The target is a DUF1499 domain-containing protein from Gemmatimonadota, or possibly one domain of it: MVARGFWEALTQNSAQTQENAEDPRLRGRTYVVPFARVWDEIVSMIESHQRWRLIRADEATGLIHAEATARVFRFVDDLRVKVKLDSNALTRVDMWSASRARRGDLGSNARRIARFCRELDRRLGIQS

The starting binder is a 118-residue nanobody, numbered sequentially rather than by an antibody scheme: QVQLVESGGGLVQPGGSLRLSCVASGFTVSSYNMNWFRQAPGKEREFVAGVLRYSGNTYYADSVKGRFTVSRDDAKNTVYLQMNSLKPEDTGVYYCKRWDSLKNESLWGQGTQVTVSS

In silico complex, binder last:
Amino acid sequence: MVARGFWEALTQNSAQTQENAEDPRLRGRTYVVPFARVWDEIVSMIESHQRWRLIRADEATGLIHAEATARVFRFVDDLRVKVKLDSNALTRVDMWSASRARRGDLGSNARRIARFCRELDRRLGIQS
Amino acid sequence: QVQLVESGGGLVQPGGSLRLSCVASGFTVSSYNMNWFRQAPGKEREFVAGVLRYSGNTYYADSVKGRFTVSRDDAKNTVYLQMNSLKPEDTGVYYCKRWDSLKNESLWGQGTQVTVSS
């Protein structure tokens, strides 16, 4: 019997953050920085990115959707970000990145998330 | 009446400089994220630079980093774009934008033409 993970590995072309992720680069971020400041930095990062396009950013719900266009084949990937206050009033950031192409992403979505989170840390003046 | 009026565009040679102004009426610029966008003929509007509400922190498209500087003068309720080392690729109509992310609403100015040509 084929395990569920086998099918996900054949069709999986996305990455997402979870607080308890095995890969520490995919654990998302929790900041002691006010929501509005974290929100503004995330939006500014997306808007300033050469190949990304901000589709929707709704501060009231903390949800952001952007498209990333690959330089070569013009494939479009989706980036989604959720910013919220957790139960301790800290600012939690979670991300999901997915390729629209049919076949595997060679880890590119996970690397995109990791790179984004490192840059966000830097803009907020925080060492990872 | 809420309004944005851009000015300061013109014709300049490559390597030259221009300073654009965006004067706001009917609201306080420091309470909103304020952006500059540009549009070349036949292309979509693209982000150029922005200044964040309250903090005044600035951010830039990769293509203009080191050459352009956005700033905000709260006393004059005005946003500026200082453009240095201009290239032909910088040619386009430059728009000032107020973004209200809580209401998901954009207010645009009418634009000012910048032409970089030898």
């Amino acid at each position: 019997m084929v395990a569920r993970g086998f099918w996900e590995a054949l069709t999986q072309n996305s990455a997402q953050t979870q607080e308890n992720a095995e890969d520490p680069r995919l654990r998302g971020r929790t900041y002691v920085v006010p929501f509005a400041r974290v929100w503004d930095e995330i939006v500014s990062m997306i808007e300033s990115h050469q190949r990304w396009r901000l589709i929707r950013a709704d501060e009231a719900t903390g949800l952001i959707h952007a498209e990333a266009t690959a330089r070569v084949f013009r494939f479009v990937d989706d980036l989604r970000v959720k910013v919220k206050l957790d139960s301790n009033a800290l600012t939690r950031v979670d991300m999901w990145s997915a390729s629209r192409a049919r076949r595997g992403d060679l880890g590119s979505n996970a690397r995109r998330i990791a790179r984004f989170c490192r840059e966000l840390d830097r803009r907020l003046g925080i060492q990872s | 009446q809420v309004q944005l009026v851009e000015s300061g565009g013109g014709l300049v040679q490559p390597g030259g400089s221009l300073r654009l102004s965006c004067v706001a009426s009917g609201f306080t610029v420091s309470s909103y994220n304020m952006n500059w966008f540009r549009q070349a003929p036949g292309k979509e509007r693209e982000f150029v630079a922005g200044v964040l509400r309250y903090s005044g922190n600035t951010y830039y498209a990769d293509s203009v980093k080191g050459r352009f500087t956005v700033s905000r003068d709260d006393a004059k309720n005005t946003v500026y774009l200082q453009m240095n080392s201009l290239k032909p690729e910088d040619t386009g109509v430059y728009y000032c934008k107020r973004w209200d992310s809580l209401k998901n609403e954009s207010l645009w100015g009418q634009g000012t033409q910048v032409t970089v040509s030898s």

The site on the target includes helical residues Trp39, Asp40, Glu41, Val43, Ser44, Glu47, Ser48 and Arg123, strand residues Leu54, Arg56 and Ala57, and loop residue Glu59. All structures and effects on binding described here come from computation, not experiment. Each round mutates the parent sequence, the best design so far, and is judged against it. Mutated residues always belong to the nanobody and their partners to the target.

Round 1 combines Tyr59→Thr in CDR2 with Asn104→Ser in CDR3. Tyr59 rests against Ser44 and hydrogen-bonds to Glu47, while Asn104 only grazes Arg56 and Ala57. Predicted binding is improved, and the variant becomes the parent sequence. Thr59 hydrogen-bonds to Arg123, Ser104 to the backbone of Ala57, and the binder's Asn35 to Glu47. The short serine may suit the target's strand, although neither mutation can be credited alone.

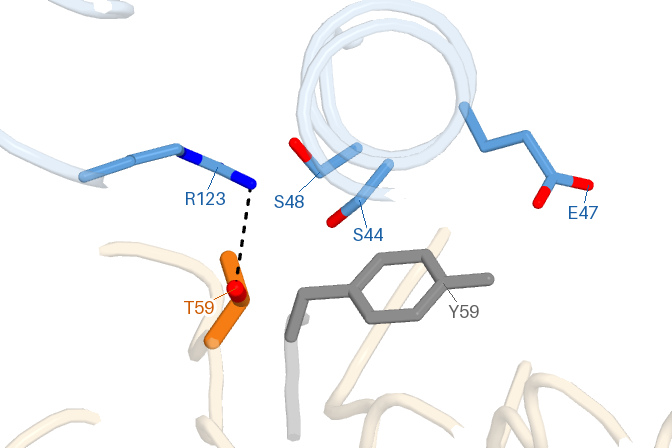
Tyr59→Thr near target Ser44, Glu47 and Arg123, with the old side chain gray, the new one orange and target residues blue. The close-ups each come from a single predicted structure, whose polar contacts are dashed; the text follows the consensus of the predictions, so the two can differ.

Round 2 tests Asn35→Arg in CDR1, replacing the amide bonded to Glu47. The mutation is predicted to impair binding severely. Arg35 forms a salt bridge with Glu47, but the binder's Trp99 loses contact with Val43 and Leu54. The long side chain probably disturbs neighbouring hydrophobic packing, at a cost the charge pair cannot repay.

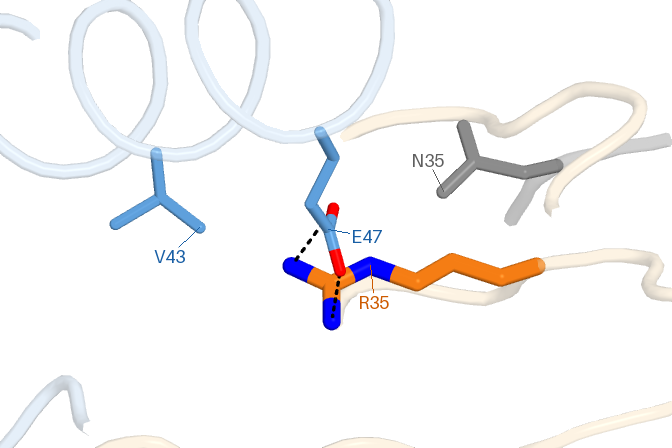
Asn35→Arg with target Val43 and Glu47.

Round 3 makes Leu52→Ile in CDR2, where leucine lies against Asp40 and Glu41. Predicted binding is stronger, and Ile52 is carried forward. It keeps those contacts and also touches Ser44, while the binder's Ser104 settles against Arg56. Because the two side chains are isomers, the likely explanation is shape: branching nearer the backbone seems to fit the helix surface better.

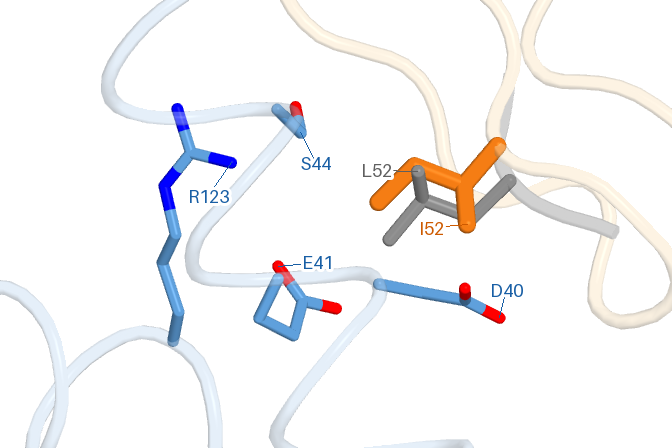
Leu52→Ile with target Asp40, Glu41 and Ser44.

Round 4 pairs Asn35→Tyr with Ile52→Arg, altering the hydrogen-bond partner of Glu47 and the residue covering Asp40, Glu41 and Ser44. The variant ranks far worse and cannot be placed reliably on the target. Both replacements are much larger, so crowding is plausible, even with acidic residues nearby to attract the arginine.

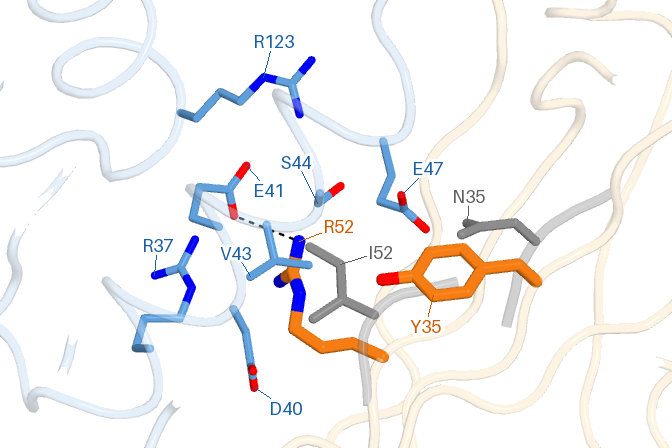
Ile52→Arg and Asn35→Tyr with target Asp40, Glu41, Ser44 and Glu47.

Round 5 introduces Ile52→Tyr and Ser101→Ala. The isoleucine sits on the helix, and the serine, in CDR3, hydrogen-bonds to Trp39. Predicted binding is greatly reduced, and the modelled arrangement is uncertain. Alanine has no hydroxyl to offer, and tyrosine may be too bulky at position 52; either could be responsible.

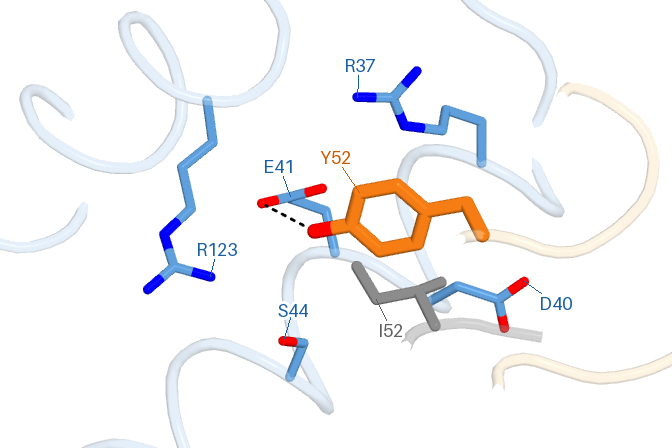
Ile52→Tyr with target Asp40, Glu41 and Ser44.

In round 6, Asn33→Asp in CDR1 accompanies Ser104→Thr. Asn33 hydrogen-bonds to Glu47 in this parent, while Ser104 touches Arg56 and bonds to the Ala57 backbone. The pair is predicted to diminish binding sharply, and no dependable complex emerges. Aspartate would bring negative charge to an acidic surface, and threonine's extra methyl group might crowd the strand.

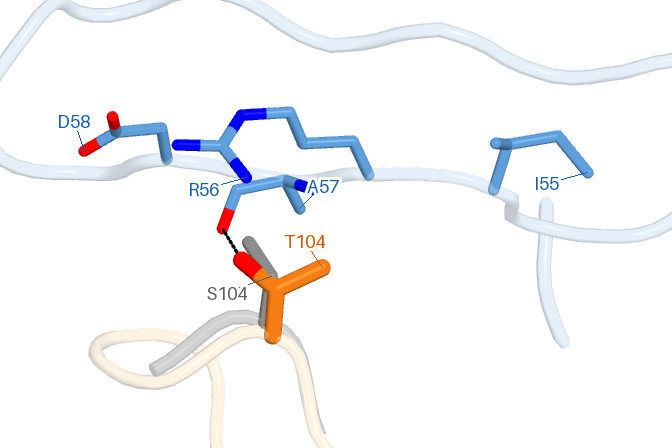
Ser104→Thr with target Arg56 and Ala57.

Round 7 applies Ile52→Leu and Arg53→Ser. Beside the helix contacts of Ile52, Arg53 lies against Asp40 and forms salt bridges with both Asp40 and Glu59. Predicted binding is much weaker. Leu52 touches Glu41 and Ser44, but Ser53 hardly reaches Asp40. Losing the salt bridges probably adds to the cost of undoing round 3.

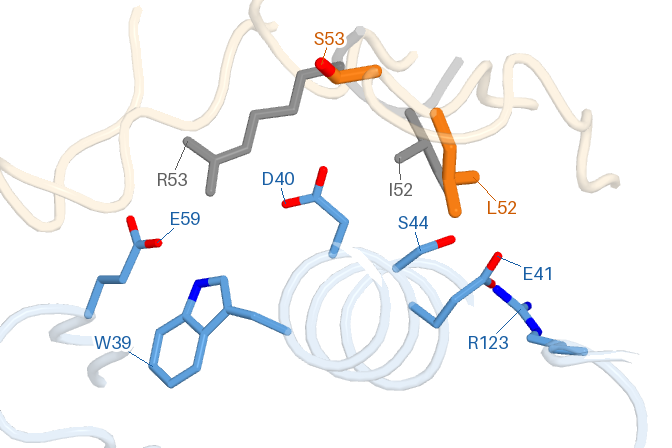
Ile52→Leu and Arg53→Ser with target Asp40, Glu41, Ser44 and Glu59.

Round 8 makes Ser101→Leu and Ser104→Gly, replacing the serines bonded to Trp39 and the Ala57 backbone. The design ranks far worse. Leu101 leans on Ala57, which the binder's Trp99 no longer touches, and Gly104 merely brushes Ile55. Both hydrogen bonds disappear, suggesting that a new nonpolar contact is a poor exchange for them.

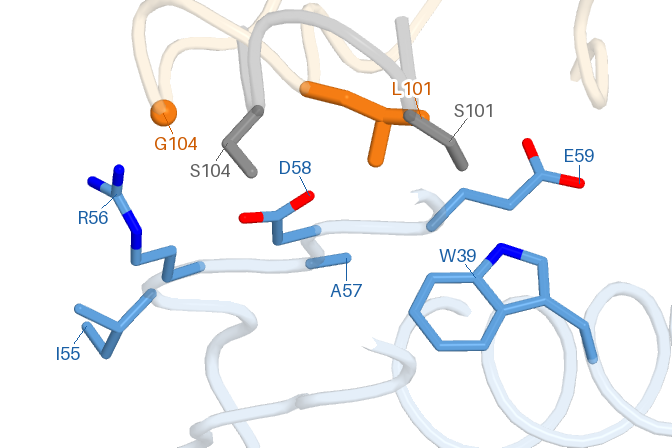
Ser101→Leu and Ser104→Gly with target Trp39, Ile55, Arg56 and Ala57.

Round 9 combines Arg53→Tyr with Leu102→Phe. The arginine bridges Asp40 and Glu59, whereas the CDR3 leucine has only marginal contact with Glu59. Predicted binding is greatly reduced, with no trustworthy model of the complex. Tyrosine cannot balance the carboxylates, which is a likely cause, though Phe102 may also contribute.

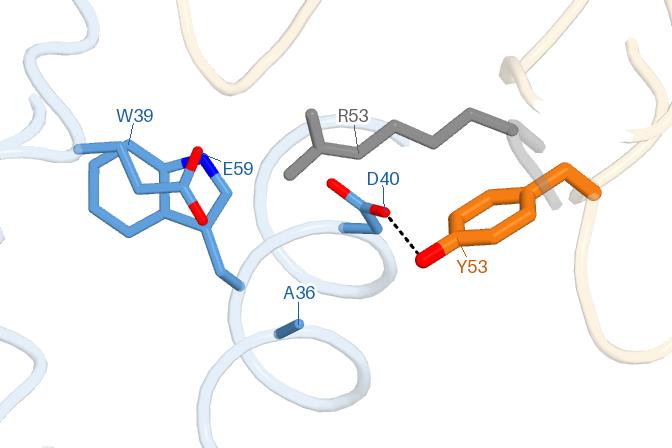
Arg53→Tyr with target Asp40 and Glu59.

Round 10 introduces Thr59→Lys and Trp99→Lys. Thr59 hydrogen-bonds to Ser44 in this parent, and Trp99, in CDR3, covers Glu47, Leu54 and Ala57. The mutations are predicted to impair binding severely, and the nanobody's position becomes uncertain. A charged, flexible lysine is probably a poor substitute for a ring on this largely hydrophobic patch, but its effect cannot be separated from that of Lys59.

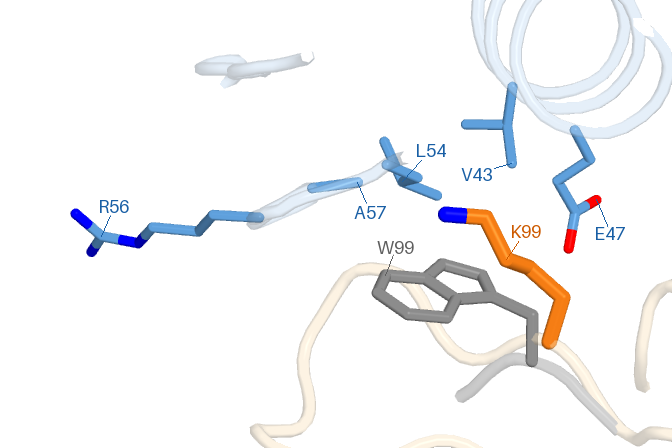
Trp99→Lys laid onto the parent's pose, with target Glu47, Leu54 and Ala57.

Round 11 joins Ile52→Leu to Arg53→Phe, again changing the helix contact and the salt bridges to Asp40 and Glu59. The variant ranks far worse and yields no reliable placement. As in round 7, the less favored leucine comes with an uncharged residue 53, and aromatic bulk seems unable to replace the charge.

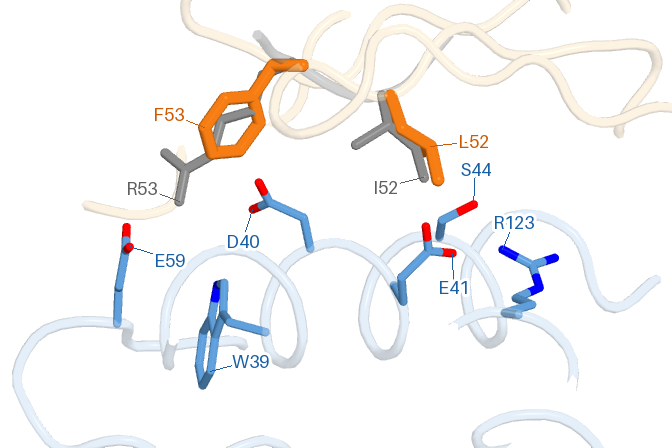
Ile52→Leu and Arg53→Phe laid onto the parent's pose, with target Asp40, Ser44 and Glu59.

Round 12 tests Arg53→Lys alone, exchanging the partner of Asp40 and Glu59 for another cation. Predicted binding is weaker. Lys53 keeps the salt bridge to Asp40 but not to Glu59, and the binder's Asn33 and Thr59 lose their hydrogen bonds to Glu47 and Ser44. Arginine's broad guanidinium group probably spans the acids more easily than a single amino group does.

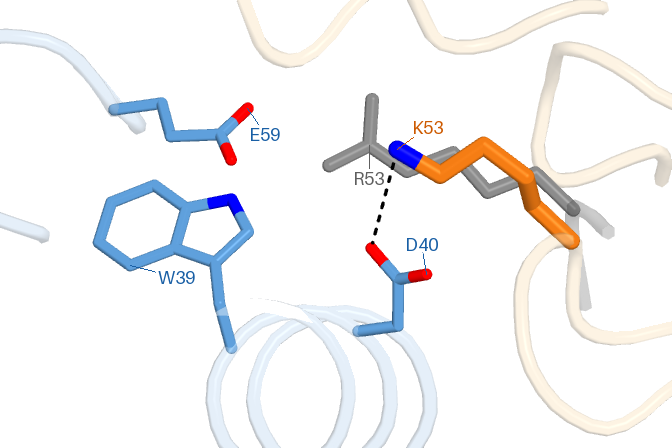
Arg53→Lys with target Asp40 and Glu59.

Round 13 combines Arg53→Lys, at the same acidic pair, with Ser104→Arg, where serine contacts Arg56 and the Ala57 backbone. Predicted binding is much weaker. Lys53 reaches both acids this time, but Arg104 loses the backbone bond and sits close to the positively charged Arg56. Since lysine alone costs less, Arg104 probably adds the further penalty, plausibly through repulsion.

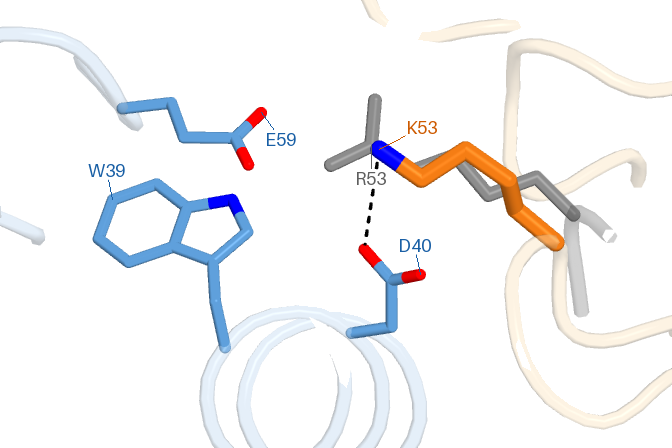
Arg53→Lys with target Trp39, Asp40 and Glu59.

Round 14 makes Thr59→Tyr and Trp99→Tyr. The threonine bonds to Ser44, and the tryptophan lies over Glu47, Leu54 and Ala57. Together they are predicted to boost binding, and both enter the parent sequence. The restored Tyr59 rests against Glu41 and Arg123 and hydrogen-bonds to Glu41. Tyr99 still covers Leu54 and Ala57 and adds a hydrogen bond to the Ala57 backbone. A ring with a hydroxyl may suit this combination of nonpolar side chains and accessible backbone, though the gain belongs to the pair.

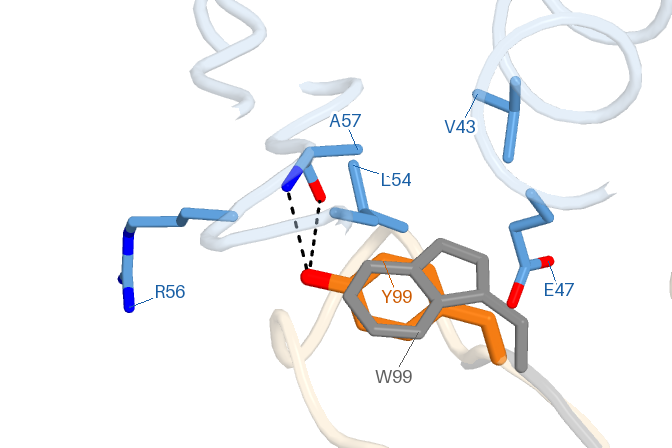
Trp99→Tyr with target Glu47, Leu54 and Ala57.

Round 15 introduces Asn33→Arg and Arg53→Leu. Asn33 now hydrogen-bonds to the backbone of Asp40, while Arg53 still bridges Asp40 and Glu59. Predicted binding is greatly reduced, and the complex cannot be modelled with confidence. An arginine at position 33 apparently cannot stand in for the one at 53, and may itself be too large.

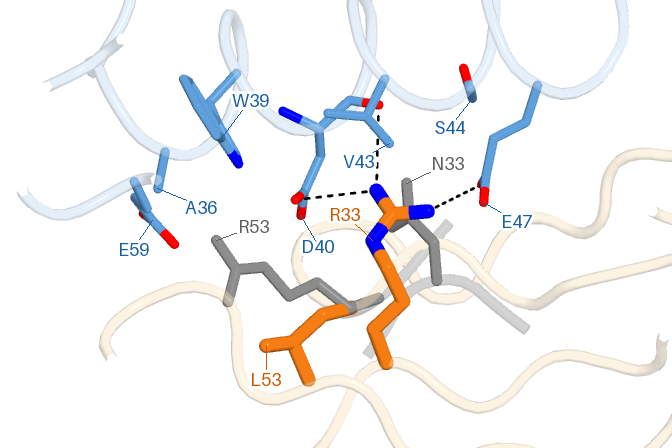
Asn33→Arg and Arg53→Leu with target Asp40, Glu47 and Glu59.

Round 16 pairs Tyr59→Lys with Ser101→Gln. Tyr59 contacts Glu41 and Arg123; Ser101 nestles against Trp39 and Glu59, bonding to the former and pairing backbones with the latter. The variant ranks far worse. Lys59 gains a salt bridge to Glu119 but lies near the like charge of Arg123. Gln101 keeps the Trp39 bond and touches Val43, yet loses Glu59. Repulsion and a displaced CDR3 are both plausible causes.

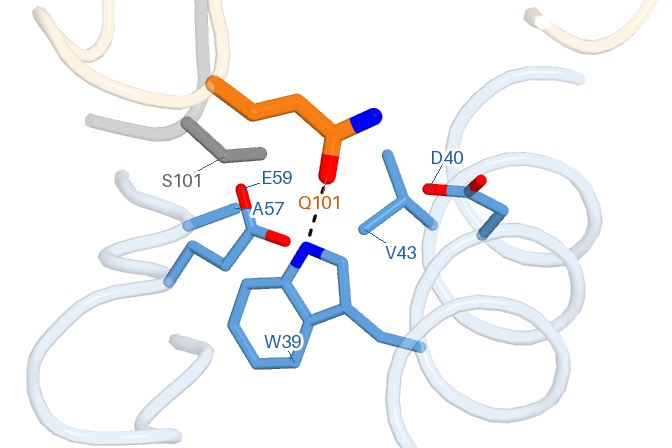
Ser101→Gln with target Trp39, Val43 and Glu59.

Round 17 applies Ile52→Val and Tyr59→Leu, in a parent where Ile52 touches Asp40 and Tyr59 lies against Glu41 and Arg123. The mutations are predicted to diminish binding. Val52 contacts Asp40 and Glu41, while Leu59 retains Arg123 but loses Glu41. Other binder residues, Tyr54 and Ser55, gain hydrogen bonds to the helix, so the contacts do not clearly explain the decline.

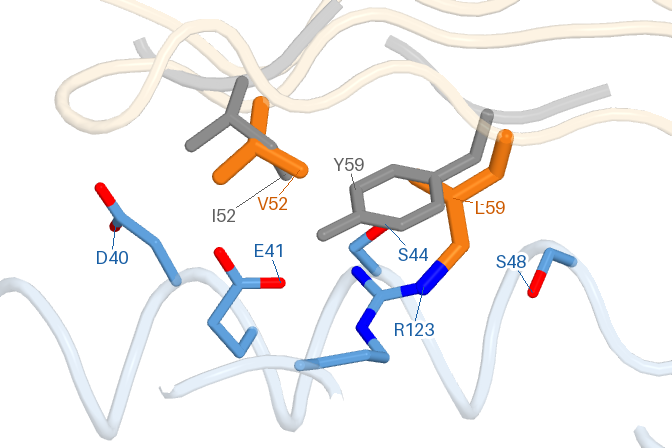
Ile52→Val and Tyr59→Leu with target Asp40, Glu41 and Arg123.

Round 18 tests Tyr59→Pro alone, replacing the ring that meets Glu41 and Arg123. Predicted binding is essentially unchanged, and the parent sequence stays. Pro59 only skims Ser44 and Arg123, while the binder's Tyr54 picks up contact with Ala36. The contacts of Tyr59 therefore seem dispensable, which hints that positions 99 and 52 matter more in rounds 14 and 17, respectively.

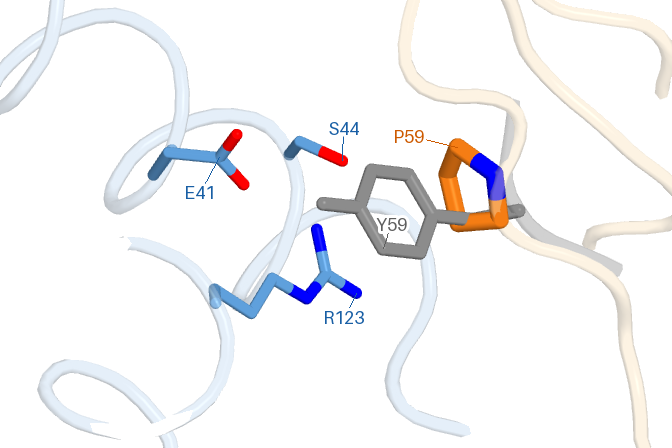
Tyr59→Pro with target Glu41, Ser44 and Arg123.

The best design overall is that of round 14. It differs from the start by Leu52→Ile, Trp99→Tyr and Asn104→Ser, has a confidently modelled interface, and is predicted to bind much more strongly: QVQLVESGGGLVQPGGSLRLSCVASGFTVSSYNMNWFRQAPGKEREFVAGVIRYSGNTYYADSVKGRFTVSRDDAKNTVYLQMNSLKPEDTGVYYCKRYDSLKSESLWGQGTQVTVSS

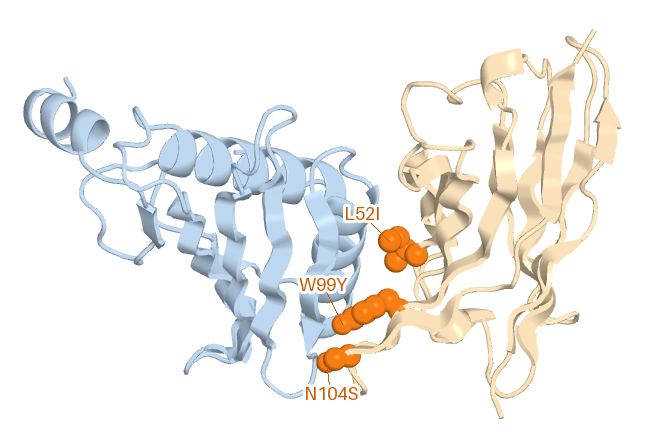
The final complex, with the target pale blue, the binder pale orange and side chains that differ from the start shown as orange spheres.

Against this target, the predictions favor a binder that pairs charge with the acidic residues and fits closely elsewhere. Position 53 is best as arginine, spanning target Asp40 and Glu59, and position 52 as isoleucine, resting on the helix. Asparagines at 33 and 35 supply compact hydrogen-bonding groups for the Asp40 backbone and Glu47. The unmutated framework Phe47 and CDR3 Lys97 also meet target Glu47 in the final model, by packing and a salt bridge respectively.

In CDR3, the predictions favor an aromatic residue at 99, with tyrosine covering target Leu54 and Ala57, and small serines at 101 and 104, bonding to Trp39 and the Ala57 backbone, although this evidence comes from combined mutations. Binder position 59 is more permissive, accommodating tyrosine, threonine or proline. The changes to avoid are loss of the charge at 53, bulky side chains at 35 or 52, an acid at 33, and positive charge at 104 or 59, beside target Arg56 or Arg123. A new salt bridge is not expected to help if it disturbs the surrounding fit.